# Nanobody mutants against a bacterial CENP-V/GFA domain-containing protein

Target, CENP-V/GFA domain-containing protein: MIDKDNNQGQCSCGEIQYELTESPMFVHCCHCTWCQKETGSAFAINALIEAANIQLVKGYPEIIQTPTNSGAGQDIIRCPSCKTALWSNYGAAKKAVCFVRVGTLNNPSCCPPDIHIFTSTKQSWVPLDNSVPVMTEYYQRSKFWPDESIARYKHAINAELERNNE

Starting nanobody, numbered sequentially along the chain: QVQLVESGGGLVQAEGSLRLSCLVSGDSIEDYVLGWYRQAPGKQREFVARINFYDDTDYADSVRGRFTISKDNSKKTLYLQMGSLQPEDTAVYYCRLYGFFDYWGQGTQVTVSS

Modelled complex:
């Protein structure tokens, strides 16, 4: 059961408001240099969730296509007024799964990282809490995610592929 | 960081066989749906074969019964066994990993002579 106080988010100016209709599948703290540049911070904290579980409550966000090092591109969903980044998605998976910026949740402390990734480029002055896995690069999701989260991910991806199999 | 490298293409006579490989570096393949696509000269890229998380396979009608997709998670490799090749199978073949990310290889040329 989702706690209403912990599942709502918004941009800085309040024009865009959204709701998560399920808890996140998993939460990343990513220390890669791309995330540092994109956020202007030492890392980005993303909650991974099905696109269908992000419900727009107010406003009309804009979609900003942003180049990535992989060349597949990333869509960043932003408020058109204050430009706060709310969530992102990658390529053809955009209707399946998304990365929600935890800092835009009304109570971001409800979504602490489940894992630290790309710590090979972590800023040296940022200490890590070793109570969760620390990965120098990426990781195999099936080794760390709860079984329920893996099932949700596989279902969302397969459903998107079946819809696009025309 | 993630790279997909196809190999095994080449020139083959009609009715011949080839085995394509796609080696993945930078991630495991277990968490992706894996596929092969092809693009013939002057045509759009088309679906060839796919293997999902549950090892269910799917094929384009034009290759069903002649091609077999498989994978080896420990070797991080996707395969396409192509049999009974025809000149119409001439194309650049691409591997794809699809999940939270959508990755494509650079392609390998397959040419089937009559």
């Amino acid at each position: 059961m989702i706690d209403k106080d912990n599942n709502q988010g918004q941009c800085s100016c309040g024009e865009i408001q959204y709701e998560l209709t399920e808890s996140p599948m998993f939460v990343h703290c990513c220390h890669c240099t791309w995330c540092q540049k994109e956020t202007g911070s030492a890392f980005a904290i993303n909650a991974l969730i099905e696109a269908a579980n992000i419900q727009l409550v107010k406003g009309y966000p804009e979609i900003i296509q942003t180049p990535t090092n992989s060349g597949a591109g990333q869509d960043i969903i932003r408020c058109p007024s204050c430009k706060t980044a709310l969530w992102s998605n990658y390529g053809a998976a955009k209707k399946a799964v998304c990365f929600v910026r935890v800092g835009t949740l009304n109570n971001p402390s409800c979504c602490p990282p489940d894992i630290h990734i790309f710590t090979s480029t972590k800023q040296s002055w940022v200490p890590l809490d070793n109570s969760v896995p620390v990965m120098t690069e990426y990781y195999q999701r099936s080794k760390f995610w709860p079984d329920e989260s893996i099932a949700r991910y596989k279902h969302a991806i397969n459903a998107e592929l079946e819809r696009n199999n025309e | 960081q993630v790279q997909l490298v196809e190999s095994g293409g080449g020139l083959v006579q009609a009715e011949g066989s080839l085995r394509l490989s796609c080696l993945v570096s930078g991630d495991s393949i277990e968490d992706y749906v894996l596929g092969w696509y092809r693009q013939a000269p002057g045509k759009q890229r088309e679906f060839v074969a796919r293997i999902n998380f549950y090892d269910d396979t799917d094929y384009a009608d034009s290759v069903r019964g002649r091609f077999t997709i498989s994978k080896d998670n420990s070797k991080k490799t996707l395969y396409l066994q192509m049999g009974s090749l025809q000149p119409e199978d001439t194309a650049v073949y691409y591997c794809r990993l699809y999940g939270f990310f959508d990755y494509w290889g650079q392609g390998t040329q397959v040419t089937v002579s009559s």

All structures and binding outcomes here are computed predictions, not measurements.

1. The first mutant combines Asp56→Arg and Phe100→Ile, and predicted binding improves. In CDR3, Phe100 lies against target Met25, Leu48, Val97, Phe99, Arg141, Trp145 and Tyr153, a largely hydrophobic pocket. The smaller Ile keeps only Val97, Phe99, Arg141 and Tyr153. Binder position 56, in CDR2, has no lasting contact before or after. Ile may fit more comfortably, but neither mutation can be credited alone. This mutant becomes the parent, the design on which further mutations are made.

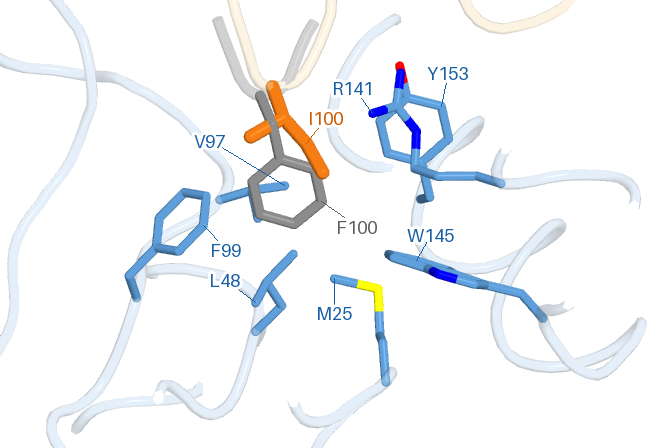
Phe100→Ile (old side chain gray, new orange) among target residues in blue, including Val97, Phe99, Arg141 and Tyr153. Only one of the repeated predictions is pictured each time, with dashes for its possible hydrogen bonds; the description keeps to bonds found in a majority of the models.

2. Phe53→Gly with Ile100→Leu is a large predicted regression from the parent. Phe53, in CDR2, rests on the target helix at Tyr153, Lys154, Ile157 and Asn158, and Gly has no side chain to cover that surface. Leu also changes the branching of the pocket residue. The mutant cannot be placed reliably on the target, so its contacts are unknown, and it is dropped.

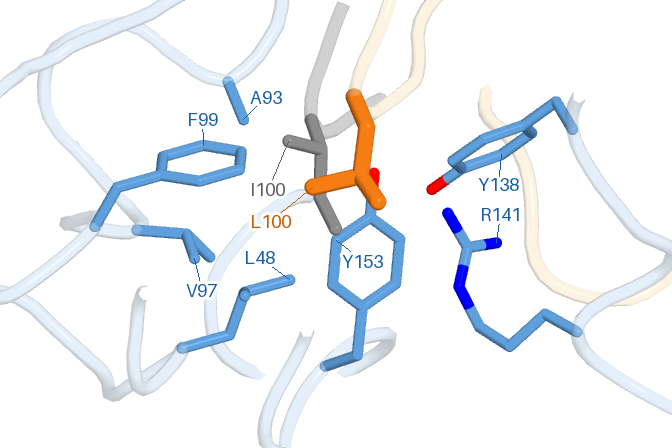
Ile100→Leu with target Leu48, Val97, Phe99, Arg141 and Tyr153.

3. Introduced into this parent, Phe101→Ile is a major setback for predicted binding. The CDR3 ring meets three target aromatics, Tyr90, Phe99 and Tyr138, whereas the Ile mutant yields no convincing complex. In this background, the broad aromatic face seems to help seat the loop. Phe101 stays.

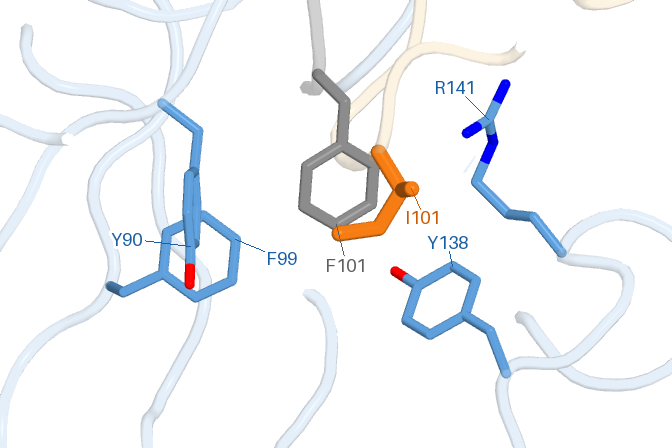
Phe101→Ile with target Tyr90, Phe99, Tyr138 and Arg141.

4. In the mutant carrying Val33→Tyr, Gly99→Phe and Phe101→Val, modelled recognition of the target is far poorer. In the parent, Val33 of CDR1 touches target Leu161, and the Gly99 backbone in CDR3 hydrogen-bonds to target Lys95. Both small residues become bulky while position 101 loses its ring, and no dependable pose remains. Crowding, lost packing or both could be responsible.

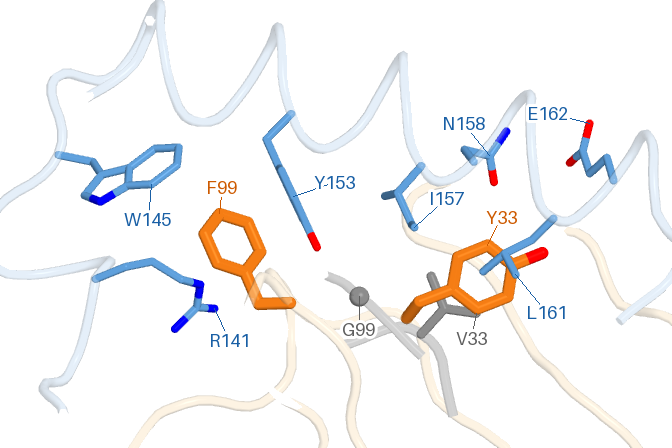
Gly99→Phe and Val33→Tyr with target Arg141, Tyr153, Ile157 and Leu161.

5. Modelling Tyr32→Glu, Arg50→Val and Phe53→Met together suggests much poorer binding. Tyr32 in CDR1 only grazes target Arg141, as Arg50 in CDR2 does target Leu161, while Phe53 lies along the helix. The mutant's placement is uncertain. The lost ring may matter, or the two lightly touching residues may support the binder's own loops.

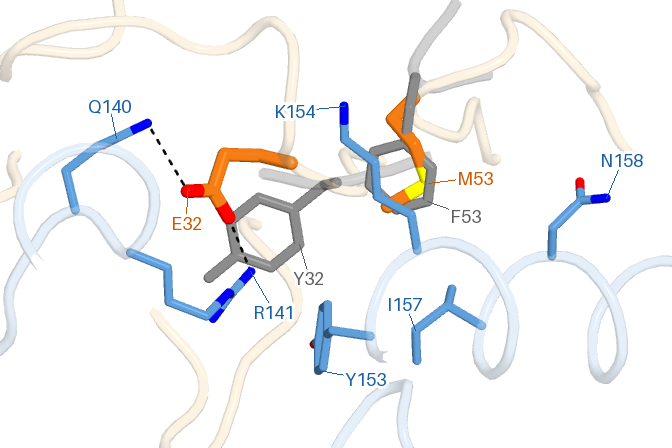
Phe53→Met and Tyr32→Glu with target Arg141, Tyr153, Lys154 and Ile157.

6. The binder with Val33→Asn, Tyr54→Leu and Ile100→Phe is expected to bind far less avidly than the parent. Asn puts a polar amide where Val meets target Leu161, and Leu replaces the CDR2 ring resting on target Lys154. No clear binding mode emerges. Phe100 already fits the pocket in the starting design, so suspicion falls on the other mutations or on the combination.

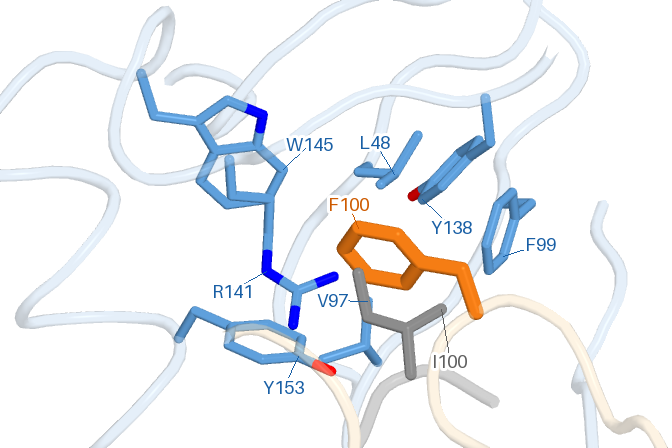
Ile100→Phe with target Leu48, Val97, Phe99, Trp145 and Tyr153.

7. This mutant combines Tyr98→Met, Gly99→Ser and Ile100→Leu, and predicted binding worsens sharply. Tyr98 in CDR3 lies against target Ile157, Glu160 and Leu161 and hydrogen-bonds to Glu160. Met offers neither ring nor hydroxyl, and Ser may restrict the backbone that reaches target Lys95. With three neighbours changed and no trustworthy pose, the effects cannot be separated.

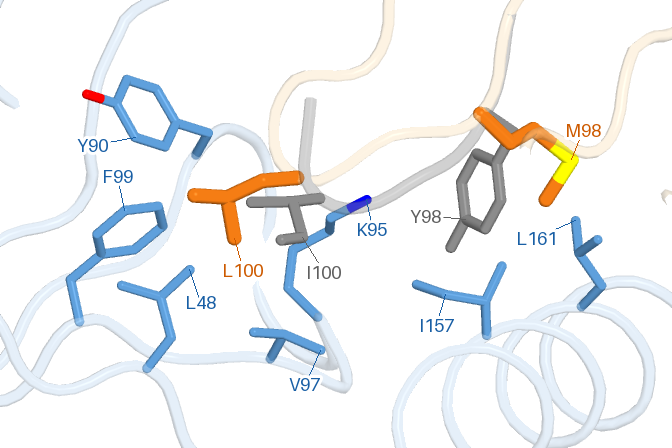
Ile100→Leu and Tyr98→Met, laid onto the parent's pose, with target Lys95, Phe99, Ile157 and Leu161.

8. Phe53→Asp with Arg56→Asn gives essentially no predicted change from the parent. Asp53 still touches target Lys154, and forms a backbone hydrogen bond with it and another hydrogen bond with target Asn158. These polar contacts plausibly offset the lost ring. Position 56 still has no stable partner. Elsewhere, a backbone bond to target Tyr153 passes from binder Asp31 to Ile100, which loses contact with target Arg141. The parent is kept.

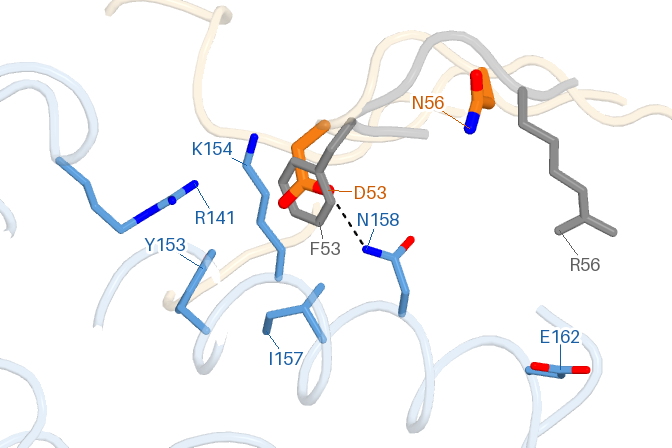
Phe53→Asp and Arg56→Asn with target Tyr153, Lys154, Ile157 and Asn158.

9. Introduced alone, Gly99→Tyr is a severe setback for predicted binding. The parent's Gly99 reaches target Lys95 through its backbone, while the mutant has no reliable placement. Glycine needs little room and adopts backbone angles that other residues disfavor, and either property could explain the loss.

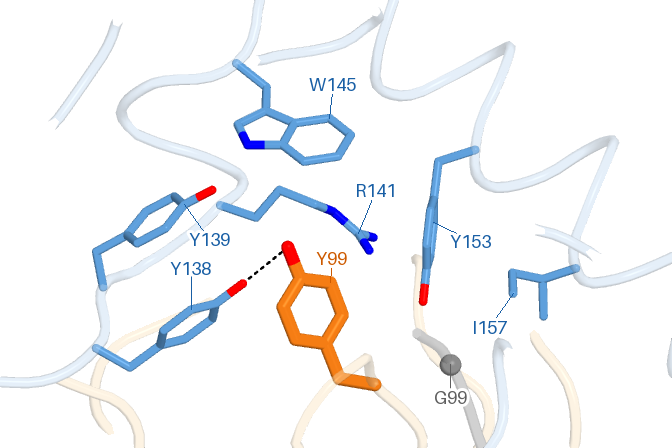
Gly99→Tyr with target Tyr138, Arg141, Trp145 and Tyr153.

10. In the Ile100→His mutant, computed recognition is far poorer. Ile sits among target Val97, Phe99, Arg141 and Tyr153, but His gives no credible complex. Its polar ring nitrogens need hydrogen-bond partners when buried, which this mostly nonpolar pocket probably supplies poorly.

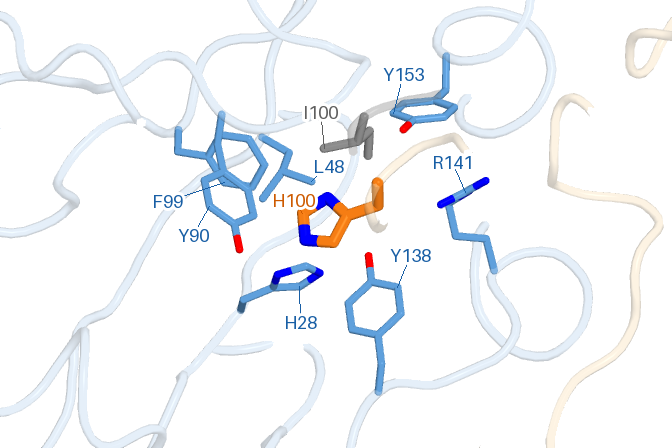
Ile100→His with target Leu48, Tyr90, Phe99, Arg141 and Tyr153.

11. Modelling Glu30→Met with Ile100→Val suggests poorer binding. Position 30 in CDR1 just brushes target Gln140 either way. Val100 keeps the pocket partners of Ile and adds target Leu48 and a backbone hydrogen bond to Tyr153, while binder Tyr98 loses its packing against target Glu160. These contacts do not clearly explain the decline.

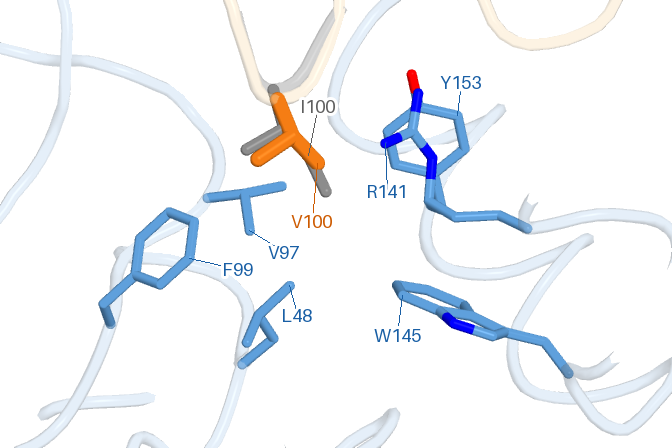
Ile100→Val with target Leu48, Val97, Phe99, Arg141 and Tyr153.

12. The binder with Tyr32→Gly and Val33→Leu is expected to bind much less avidly than the parent. The old residues make a glancing contact with target Arg141 and a closer one with target Leu161, respectively, and the new contacts cannot be determined. Gly may loosen CDR1, or Leu may be too long for the space.

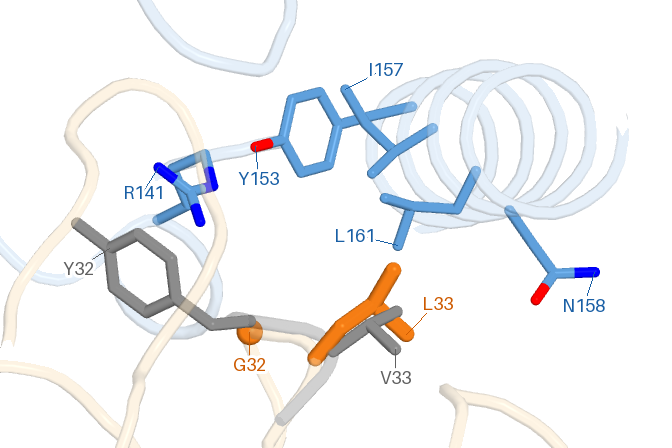
Val33→Leu and Tyr32→Gly with target Arg141, Ile157 and Leu161.

13. Here Asp31→Leu, Phe53→Ser and Gly99→Gln come together, and predicted binding worsens greatly. Asp31 in CDR1 hydrogen-bonds to the backbone of target Arg141 and Ser142 and to the Ser142 side chain, while its own backbone bonds to target Arg141 and Tyr153. Leu cannot reproduce the carboxylate's bonds. No settled pose is found, though losing Gly99 or Phe53 could also account for that.

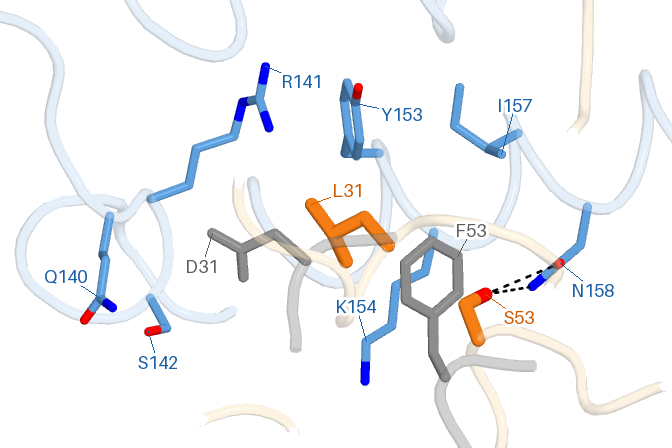
Asp31→Leu and Phe53→Ser with target Arg141, Ser142, Tyr153 and Lys154.

14. Tyr54→Asp is a predicted improvement on the parent. Tyr54 leans on target Lys154, whereas Asp has no persistent contact. Nearby, binder Asn52 gains a hydrogen bond to target Asn158, and binder Phe53 stops touching that residue. A small CDR2 shift or longer-range attraction to Lys154 may underlie the gain, although no stable salt bridge appears. This mutant becomes the parent.

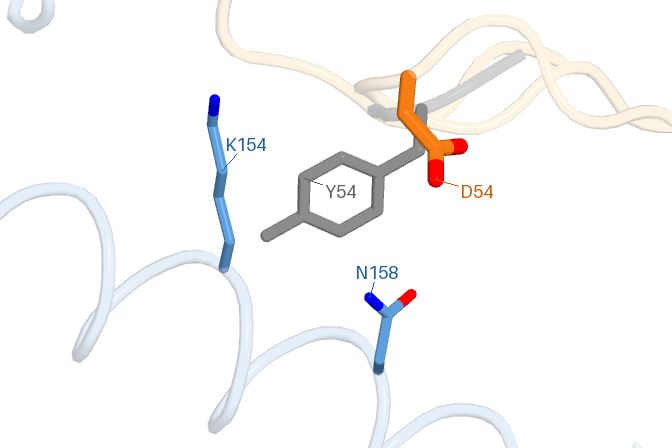
Tyr54→Asp with target Lys154 and Asn158.

15. Introduced into the new parent, Gly99→Leu is a large setback for predicted binding. Gly again supplies the backbone bond to target Lys95, and its replacement leaves the complex unresolved. An aliphatic side chain fares as badly as the aromatic Tyr, which points to limited space or backbone geometry.

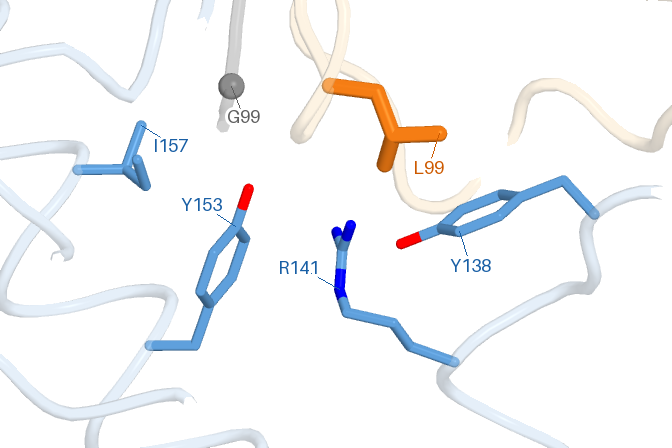
Gly99→Leu with target Tyr138, Arg141, Tyr153 and Ile157.

16. In the Ile100→Leu mutant, modelled recognition is about the same. Leu keeps target Val97, Phe99 and Arg141, adds Leu48, and trades packing against Tyr153 for a backbone hydrogen bond. The pocket appears to accept either isomer, so the accompanying mutations are the likelier causes of the losses in mutants 2 and 7, although their parent differs. Ile100 stays.

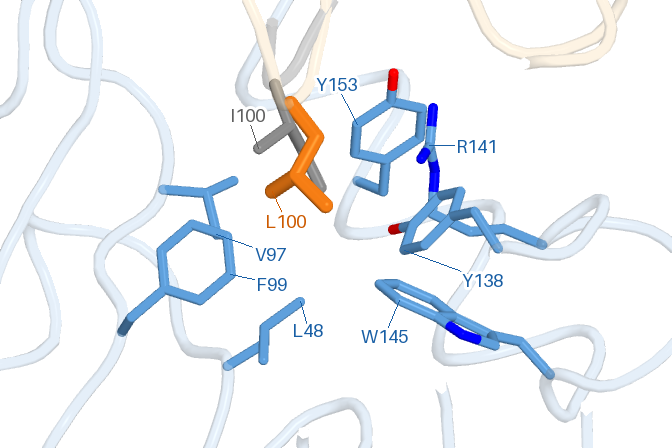
Ile100→Leu with target Leu48, Val97, Phe99, Arg141 and Tyr153.

17. Modelling Ile29→Leu, Arg96→Glu and Phe101→Ile together suggests better binding. Position 29 in CDR1 has no lasting contact either way. In CDR3, Glu96 gives up the Arg salt bridge to target Glu166, and Ile101 keeps only target Tyr90. Binder Arg50 loses its bond to the Glu166 backbone, while binder Ser28 and Tyr98 gain hydrogen bonds to target Gln140 and Asn164, respectively. No single mutation can be credited, and the contacts do not explain why Ile101 is tolerated here but not in mutant 3. All three are kept.

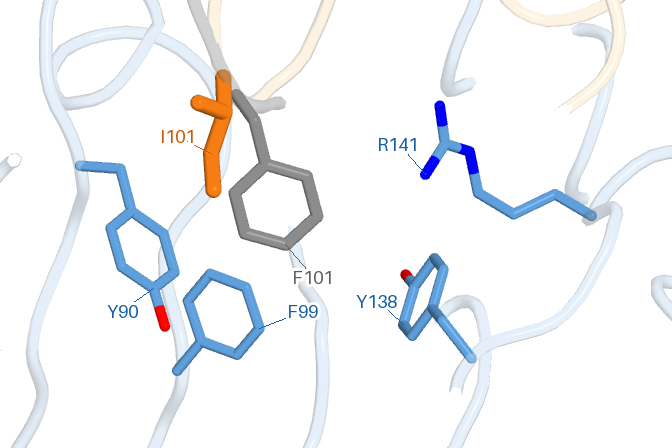
Phe101→Ile with target Tyr90, Phe99, Tyr138 and Arg141.

Mutant 17 is the best design overall and is predicted to bind far better than the start, with a confidently modelled interface. It carries Ile29→Leu, Tyr54→Asp, Asp56→Arg, Arg96→Glu, Phe100→Ile and Phe101→Ile.

Final sequence: QVQLVESGGGLVQAEGSLRLSCLVSGDSLEDYVLGWYRQAPGKQREFVARINFDDRTDYADSVRGRFTISKDNSKKTLYLQMGSLQPEDTAVYYCELYGIIDYWGQGTQVTVSS

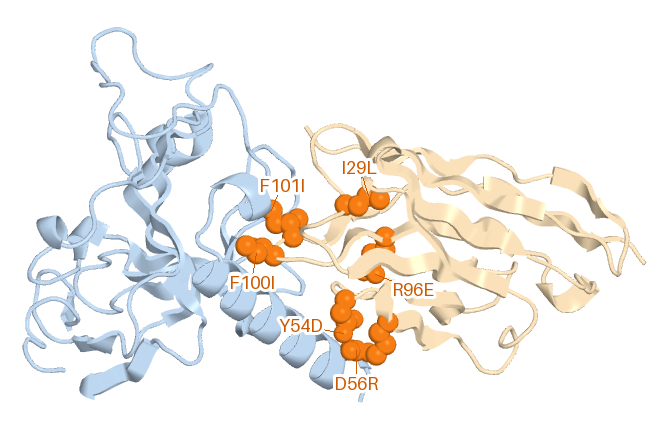
The final complex, with the target pale blue, the binder pale orange and side chains that differ from the start as orange spheres.

Against this target, the predictions favor a CDR3 with a medium aliphatic residue, Ile or Leu, at position 100, in the pocket around target Val97, Phe99, Arg141 and Tyr153. Beside it they favor binder Gly99, and Tyr98, which both covers target Ile157 and Leu161 and hydrogen-bonds to Glu160 and Asn164. Binder position 101 offers a hydrophobic side chain to target Tyr90, but whether Ile can replace Phe depends on the background.

Elsewhere in the binder, the favored designs keep Asp31 for its hydrogen bonds to target Arg141 and Ser142, along with Tyr32 and a compact Val33, though none of these is tested alone. Facing target Lys154 and Asn158, CDR2 accepts either a packing Phe or a hydrogen-bonding Asp at 53, gains a bond from Asn52, and does better with Asp than Tyr at 54.

The predictions most clearly disfavor bulky side chains at binder position 99 and His at 100. They also give no reason to pursue contacts for their own sake, since every improvement includes a mutated residue that touches less of the target.